User: A tryptophan on a β-strand is the most distinctive residue in the binding site of an RHS repeat domain-containing protein from Enterobacteriaceae. The binder is a nanobody.
Target sequence: ELRREYDELGRLIQETAPDGDITRYRYDNPHSDLPCATEDATDSRKTMTWSRYGQLLSFTDCSGYVTRYDHDRFGQMTAVHREEG
Starting binder sequence: QVQLQESGGGLVQAGGSLRLSCAASRSIFHGSNMNWYRQPPGMQRELVATIQPLGYAVYADSVKGRFTISRDRARNTVYLQMNSLKPEDTGVYYCNAERINLTTAEVEEYWGQGTQVTVSS

In silico complex, binder last:
């Protein structure tokens, strides 16, 4: 069963899958519950950036490949752009 | 665990008010766009209002100035305060969440079952 752990601010800091796989969530803004990074048990890292309204702007996988996201005025996703290395 | 559950719909006279609630699971509420849609009788579902993950609200022109979307982060709940209701506001109101899985980068979408709002003239 999937288990979730939270910090004192109510932000998700760790998920543990039924098979024991761990995802950790890192934060660099104490006023936001949106993570700047996730890491697995081997410290393999993915990073993300957010608009000032909380829309996901970019996602960088552990190999360094970037995906970018466009949004309409409601914040609905309208496009996904993958960069090639 | 319940994903999204709407409440607060009902019958109201024109000019009246209702407040809709959408209770979300914590995992869905975190980092999601939270949206209200409505489906008028015999018509397509339409976006009414959204509250973006850091609290910025955007409204359809037809409801601007009359409806207010808000949230209670401690209860993982989104509200739609509907004032100055008109018969054309009649429909089923749906809560919707769009989130991105931060492990896979995949977009996930969740819908509630809807709550009926009927505005009599």
What surrounds that tryptophan, and how does the binder meet it?

Advisor: It is W50 of the target, numbering each chain sequentially from its first residue. Nearby strands carry Y25, M48, F59 and Y69, and the loops add L34, P35, L56, F74 and M77, so much of the site is greasy or aromatic. Charged residues sit among them: E15, D33, K46 and R73. In the starting design, L102 in CDR3 packs on W50, P35 and M48, while CDR2 covers Y53 and F74. CDR1 supplies polar contacts, with N33 bonding to Q55 and N35 to Q76. All structures and binding outcomes discussed here come from computation, not from experiments.

User: Take two CDR2 changes together: Q to M at position 52 and V to D at position 58. What happens?

Advisor: Predicted binding stays about the same, so the starting design remains the best design so far. Q52 packs on Y53 and Q55 and hydrogen-bonds to Q55 and the backbone of F74. M52 keeps the packing and adds F74, but loses those bonds. V58 packs on R73 and F74; D58 stays against F74 and forms a salt bridge with R73. The new charge pair possibly offsets the lost hydrogen bonds.

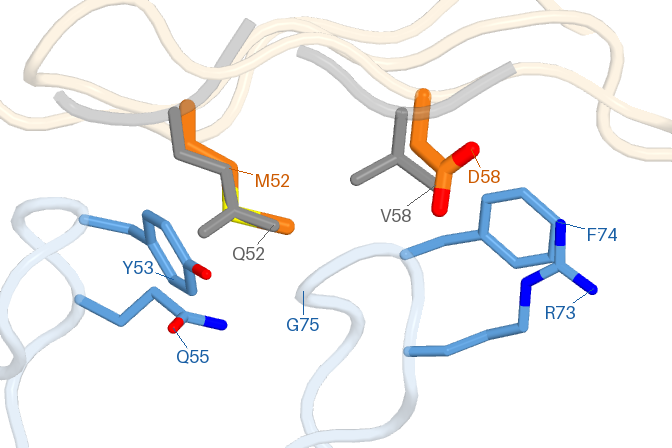
Q to M at position 52 and V to D at position 58, near target residues Y53, Q55, R73, F74 and G75; old side chains are gray, new ones orange and target residues blue. Throughout, dashed lines are the polar contacts of just the one model drawn; only those that persist from model to model count as bonds in the text.

User: Next, Y to D at position 56 and V to I at position 58, again in CDR2?

Advisor: This variant leaves predicted affinity essentially unchanged, and neither change is kept. Y56 packs on the target's Y53, whereas the short, charged D56 only grazes it. I58 still packs on F74 but no longer on R73. Q52, though unchanged, loses its hydrogen bonds to Q55 and the F74 backbone. The contacts don't show what makes up for these losses.

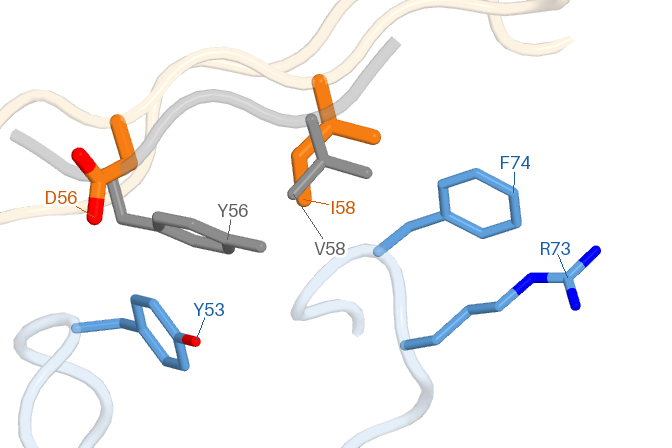
V to I at position 58 and Y to D at position 56, shown with target residues Y53, R73 and F74.

User: What about N to Y at position 33 in CDR1, together with Y to E at position 56?

Advisor: Predicted binding is weaker, so both changes are dropped. N33 hydrogen-bonds to the side chain of Q55 and the backbone of G75. Y33 keeps the G75 bond and packs on both residues, but the bond to Q55 is gone. E56 still packs on Y53, as Y56 does. One plausible reading is that the much larger tyrosine fits poorly where a small polar side chain sits, though the pair doesn't isolate it.

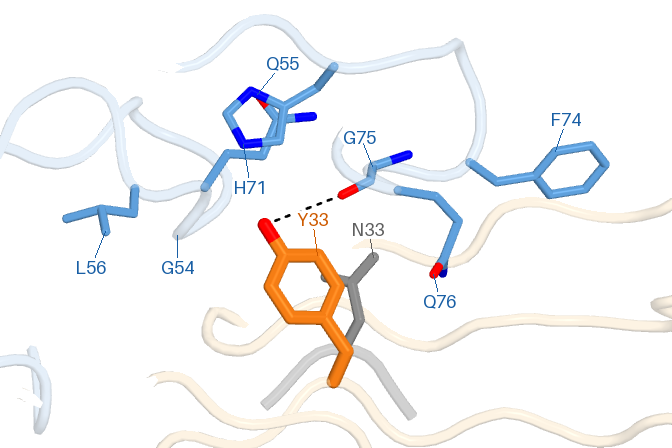
N to Y at position 33, with target residues G54, Q55, L56, H71, F74, G75 and Q76.

User: Now R to Q at position 26 in CDR1 and E to M at position 98 in CDR3?

Advisor: There is little difference in predicted binding, and the best design so far stands. R26 packs on Y6 of the target, while Q26 has only a glancing contact with R4. E98 makes faint contact with G75, Q76 and M77, and M98 has no lasting contact at all. Elsewhere, T50 gives up its packing on F74 for a hydrogen bond to Q76. Since neither original side chain is deeply engaged, their replacement may simply cost little.

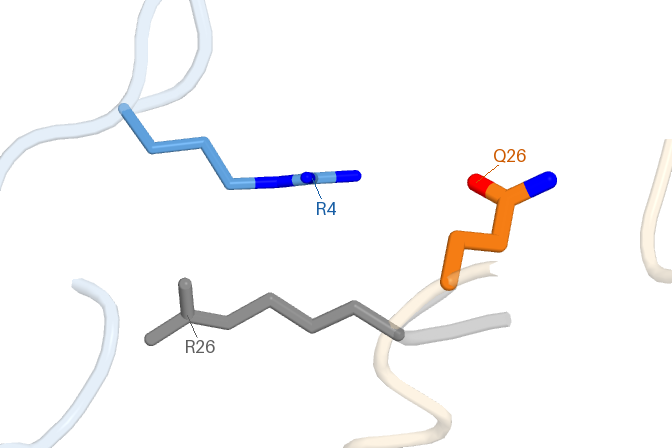
R to Q at position 26 beside target residue R4, with the old binder laid onto the new pose.

User: Try two CDR3 changes, E to L at position 98 and A to G at position 105.

Advisor: This variant is predicted to improve binding, and both changes are carried forward. L98 has no steady partner on the target, just as E98 had only faint ones. A105 packs on F59; G105 gives that up, and its backbone hydrogen-bonds to Y69 instead. Glycine's lack of a side chain may make that backbone contact easier, but the contacts explain the gain only in part, and the two changes aren't separated.

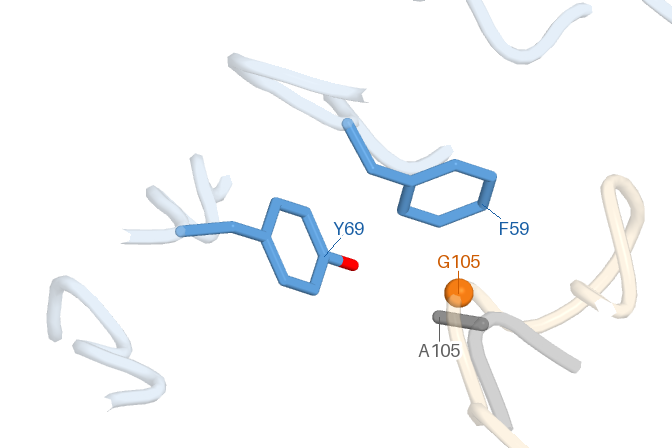
A to G at position 105, with target residues F59 and Y69.

User: On that new background, what do L to E at position 54 in CDR2 and L to W at position 102 in CDR3 do?

Advisor: Predicted affinity decreases, so L stays at both positions. L54 packs on L34, Y53 and G54. E54 retains L34 and Y53, along with the backbone-to-backbone bond to Y53, and gains a hydrogen bond to S32. L102 packs on P35 and W50; W102 adds Y25 and M48 and keeps the backbone bond to T38. More contacts thus accompany a worse prediction. A charged glutamate beside the greasy L34 is one possible cost, but the larger tryptophan could equally be at fault.

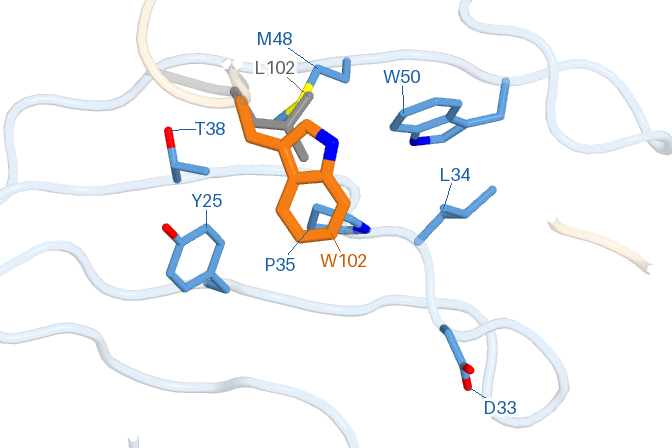
L to W at position 102, among target residues Y25, D33, L34, P35, T38, M48 and W50.

User: And H to S at position 30 in CDR1 with T to R at position 103 in CDR3?

Advisor: Predicted binding is stronger, and the best design so far now carries S30 and R103 as well as L98 and G105. H30 merely brushes D33, and S30 makes no steady contact. T103 packs on T23 of the target, and so does R103. With so little change in the contacts, they don't explain the improvement, nor do they show which change matters.

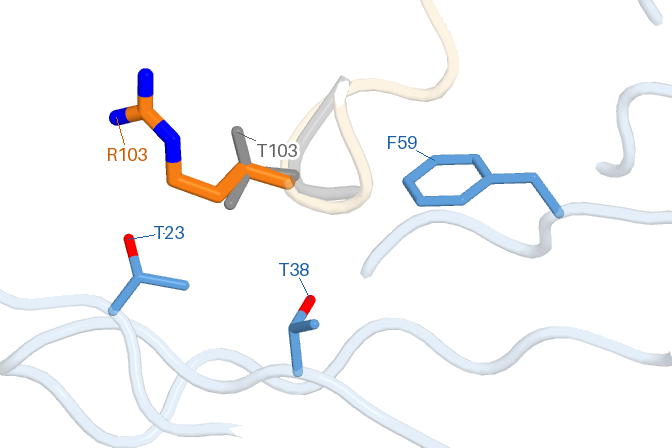
T to R at position 103, with target residues T23, T38 and F59.

User: Starting from there, consider Y to E at position 56 and R to N at position 103.

Advisor: Predicted binding is about level with the best design so far, which stays as it is. E56 packs on Y53 just as Y56 does. N103 keeps R103's packing on T23 and adds a hydrogen bond to K46. That both replacements preserve the original packing may be why so little changes.

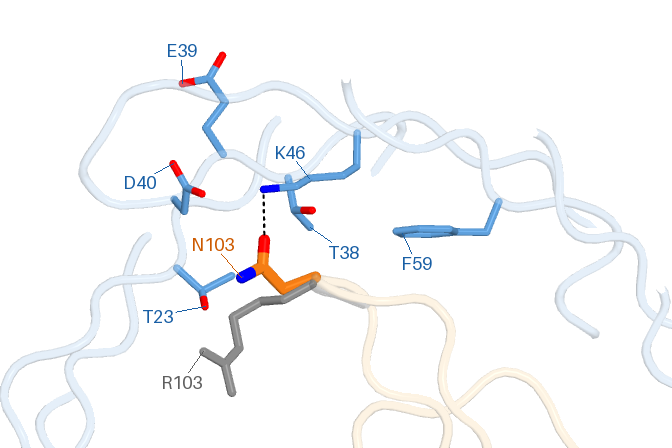
R to N at position 103, with target residues T23, T38, E39, D40, K46 and F59.

User: What do L to V at position 98 and T to A at position 104, both in CDR3, do?

Advisor: They are predicted to impair binding and are not kept. In the current best model L98 packs on M77, whereas V98 has only a slight contact with Q76. Position 104 skims F59 with either residue. N33 also loses its bond to the G75 backbone, while R103 gains a salt bridge with E15 that doesn't rescue the variant. Valine is smaller than leucine, so it may fall short of M77.

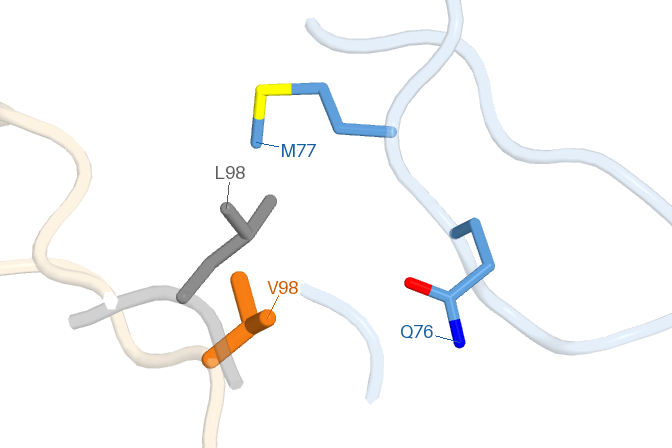
L to V at position 98, with target residues Q76 and M77.

User: How about G to Y at position 31 in CDR1 and I to V at position 100 in CDR3?

Advisor: No clear change in predicted affinity, so G31 and I100 remain. G31 shares a backbone-to-backbone hydrogen bond with L56. Y31 loses it but lays an aromatic side chain on L34, P35 and W50. I100 packs on L56, and V100 does so too while also reaching Y69. The new greasy packing perhaps balances the lost backbone bond.

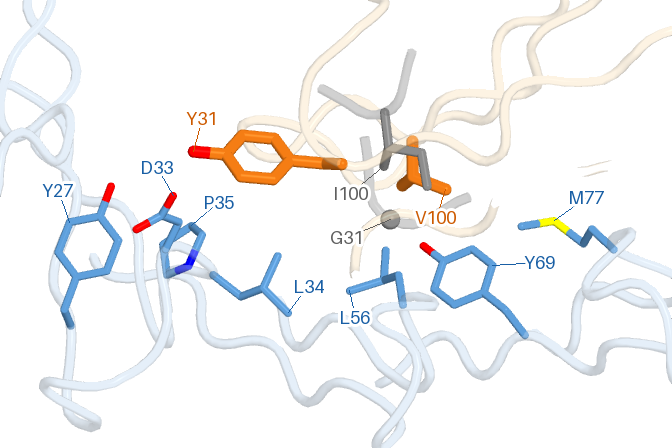
G to Y at position 31 and I to V at position 100, near target residues Y27, D33, L34, P35, L56, Y69 and M77.

User: Then three CDR3 changes at once: I to P at position 100, R to P at position 103 and V to S at position 107.

Advisor: Predicted binding is weaker, and all three are set aside. P100 packs on W50 instead of L56. P103 loses R103's packing on T23, though its backbone bonds to K46. V107 packs on Y69 and M77, while S107 scarcely reaches M77. N33 and L102 also lose hydrogen bonds, to the backbone of G75 and to T38. Serine is probably too small to fill valine's place, but the trio doesn't single out a culprit.

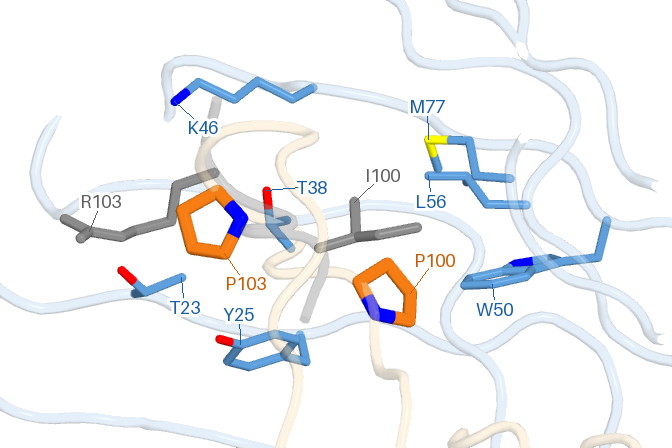
R to P at position 103 and I to P at position 100, with target residues T23, Y25, T38, K46, W50, L56 and M77.

User: Back in CDR1, what follows from S to T at position 27 and N to Q at position 33?

Advisor: Predicted affinity decreases, so S27 and N33 stay. T27 packs on R4, where S27 has no steady contact. N33 bonds to Q55 and to the backbones of F74 and G75; Q33 keeps only the F74 bond and its packing on G75. N35 also loses its bond to Q76. Glutamine has the same chemistry as asparagine but is longer, so size may be the trouble here, as it may be for Y33.

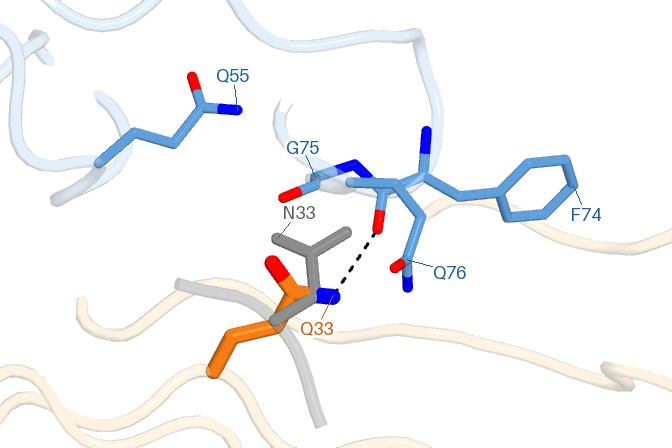
N to Q at position 33, with target residues Q55, F74, G75 and Q76.

User: What if arginine goes in twice, S to R at position 30 and P to R at position 53?

Advisor: The variant is predicted to impair binding, and neither arginine is kept. R30 finds no steady partner, as with S30. P53, in CDR2, packs on G54 and Q55; R53 loses that packing and instead bonds through its backbone to D33. The whole binder also sits differently on the target, so these local contacts can't pin down the cause.

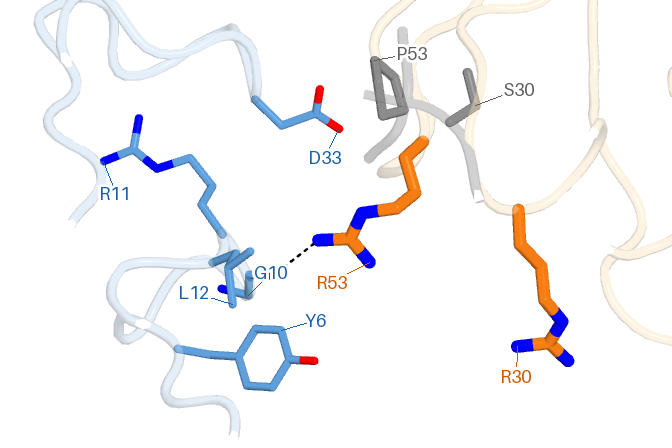
P to R at position 53 and S to R at position 30, with target residues Y6, G10, R11, L12 and D33 and the old binder laid onto the new pose.

User: Consider Y to R at position 56, I to P at position 100 and V to E at position 107.

Advisor: Predicted binding is stronger, and all three changes join the best design so far. R56 still packs on Y53. P100 keeps I100's contact with L56 and adds W50, a good match for proline's compact, nonpolar ring, one may infer. E107 keeps M77 but gives up Y69. P100 also appears in the weaker trio with P103 and S107, so proline alone doesn't guarantee a gain, and credit can't be divided among the three.

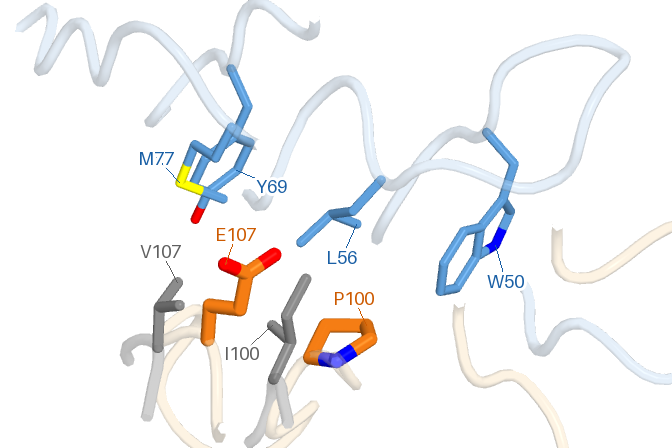
I to P at position 100 and V to E at position 107, with target residues W50, L56, Y69 and M77.

User: With those in place, what do V to I at position 58 and R to N at position 103 give?

Advisor: A decrease in predicted affinity, so V58 and R103 stay. I58 packs on R73 and F74 exactly as V58 does. R103 now forms a salt bridge with E15 and packs on T23; N103 loses the bridge and only skims T23. Bonds from N33 to Q55 and from Y37 to Q76 vanish too. The faded packing on T23 may matter, since N103 keeps it in the earlier variant that holds level.

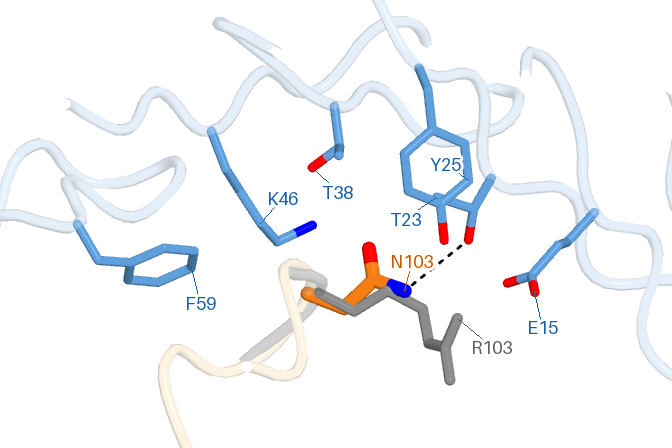
R to N at position 103, with target residues E15, T23, Y25, T38, K46 and F59.

User: And P to L at position 53 with R to V at position 103?

Advisor: Predicted binding barely moves, and the best design so far is unchanged. L53 keeps P53's packing on G54 and adds L34. V103 can't form the salt bridge with E15 but still packs on T23. N33 loses its bonds to Q55 and the F74 backbone. The extra greasy contact with L34 might compensate for some of this.

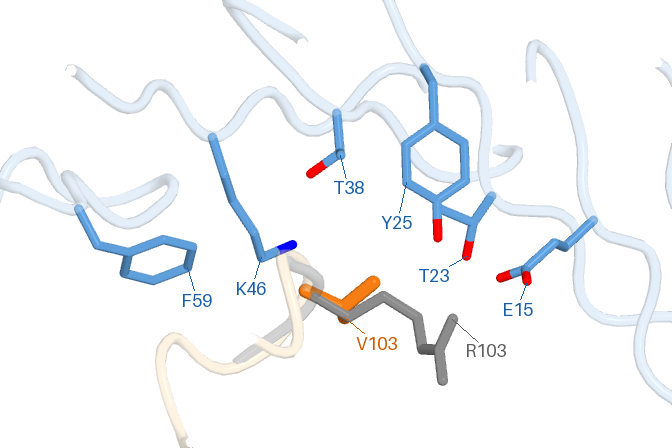
R to V at position 103, with target residues E15, T23, Y25, T38, K46 and F59.

User: Now three aromatics: V to Y at position 58, P to Y at position 100 and L to F at position 102.

Advisor: Predicted binding is far weaker, and none is kept. Y58 still packs on R73 and F74. Y100 leaves W50, holds L56, and picks up Y69, M77 and a hydrogen bond to H71. F102 matches L102's packing on Y25, P35, M48 and W50 but loses the backbone bond to T38. Bonds from N33, Y37 and Q52 disappear as well. Three bulkier side chains may crowd the interface, though which one does most harm is unknown.

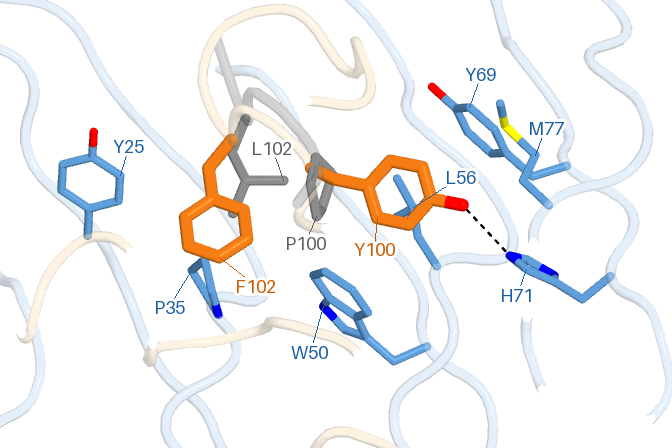
L to F at position 102 and P to Y at position 100, with target residues Y25, P35, W50, L56, Y69, H71 and M77.

User: What about T to K at position 50 in CDR2 and P to G at position 100?

Advisor: This variant is predicted to impair binding severely, so T50 and P100 remain. T50 packs on F74; K50 swaps that for a hydrogen bond to Q76. P100 packs on W50 and L56, while G100 has only weak contact with L56, Y69 and M77. N33 loses its bond to Q55 as well. Glycine has no side chain to cover W50, a likely part of the cost, but K50 may share the blame.

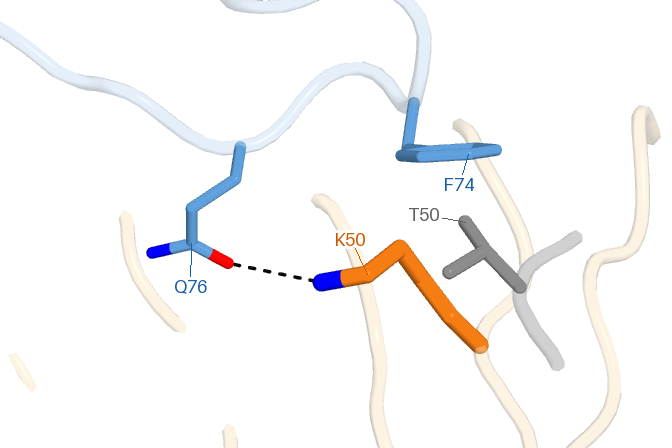
T to K at position 50, with target residues F74 and Q76.

User: And S to R at position 27 with L to A at position 102?

Advisor: Predicted affinity is about the same, so S27 and L102 stay. R27 packs on R4, as S27 does, but brings two positive charges together. A102 gives up P35 and W50 while keeping Y25, M48 and the backbone bond to T38. S30 gains a hydrogen bond to D33, and P53 packs on L34. Those additions may offset the smaller side chain at position 102.

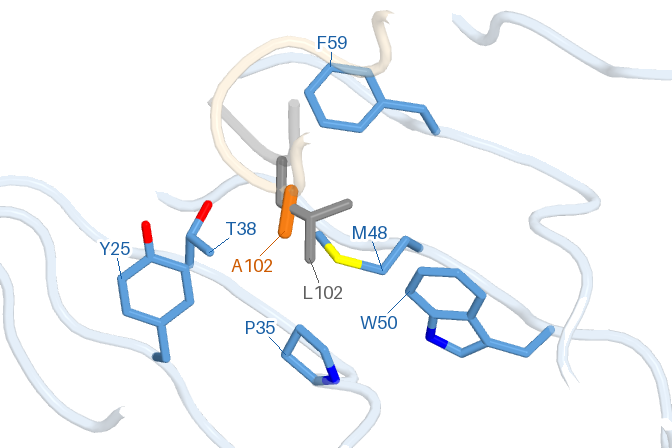
L to A at position 102, with target residues Y25, P35, T38, M48, W50 and F59.

User: Which design comes out on top overall?

Advisor: The one that combines S30, R56, L98, P100, R103, G105 and E107. Its predicted binding is far stronger than that of the starting design.
Best design overall: QVQLQESGGGLVQAGGSLRLSCAASRSIFSGSNMNWYRQPPGMQRELVATIQPLGRAVYADSVKGRFTISRDRARNTVYLQMNSLKPEDTGVYYCNALRPNLRTGEEEEYWGQGTQVTVSS

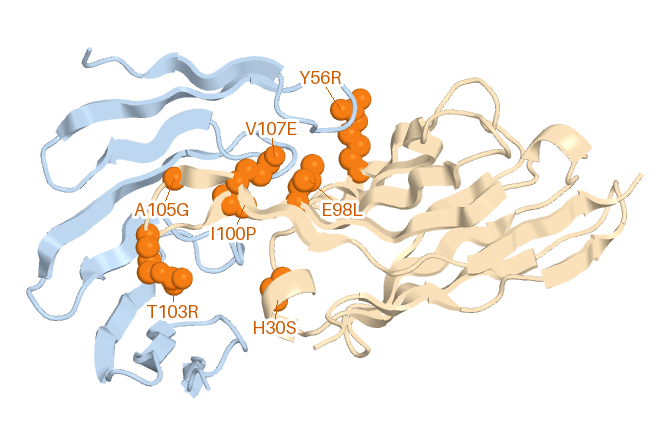
The whole complex, with the target in pale blue, the binder in pale orange and the side chains that differ from the start as orange spheres.

User: So what does this target want from a binder?

Advisor: The predictions favor a compact, mostly nonpolar CDR3 over the strand face, with small polar side chains in CDR1 and a CDR2 that covers Y53 and F74.

At position 100, a small nonpolar side chain that covers L56, and ideally W50, looks best; the glycine and tyrosine variants both fare far worse, though each includes other changes. Position 102 suits leucine. Alanine holds level, while tryptophan and phenylalanine appear only in weaker variants, so extra aromatic bulk there is a risk. Leucine at 98 and glycine at 105 arrive together in an improved design, and shortening L98 to valine accompanies a loss. At 107, glutamate belongs to a winning trio and serine to a losing one.

Position 103 is more forgiving. Arginine can pair with E15, yet valine holds level without that pair, and asparagine gives mixed results. Packing on T23 seems worth keeping.

In CDR1, N33 is worth protecting: both larger replacements, tyrosine and glutamine, come with weaker predicted binding. In CDR2, the predictions favor keeping T50 against F74 and a nonpolar L54 near L34 and Y53. Position 53 accepts proline or leucine, but arginine coincides with a shifted pose. Position 56 tolerates several side chains, and arginine there is part of an improved set. V58 can become aspartate or isoleucine without a clear loss in some variants, but tyrosine appears only in a far weaker one.

Above all, more contacts don't reliably mean stronger predicted binding. Most of these changes come in groups, so testing them singly is the way to learn which ones matter.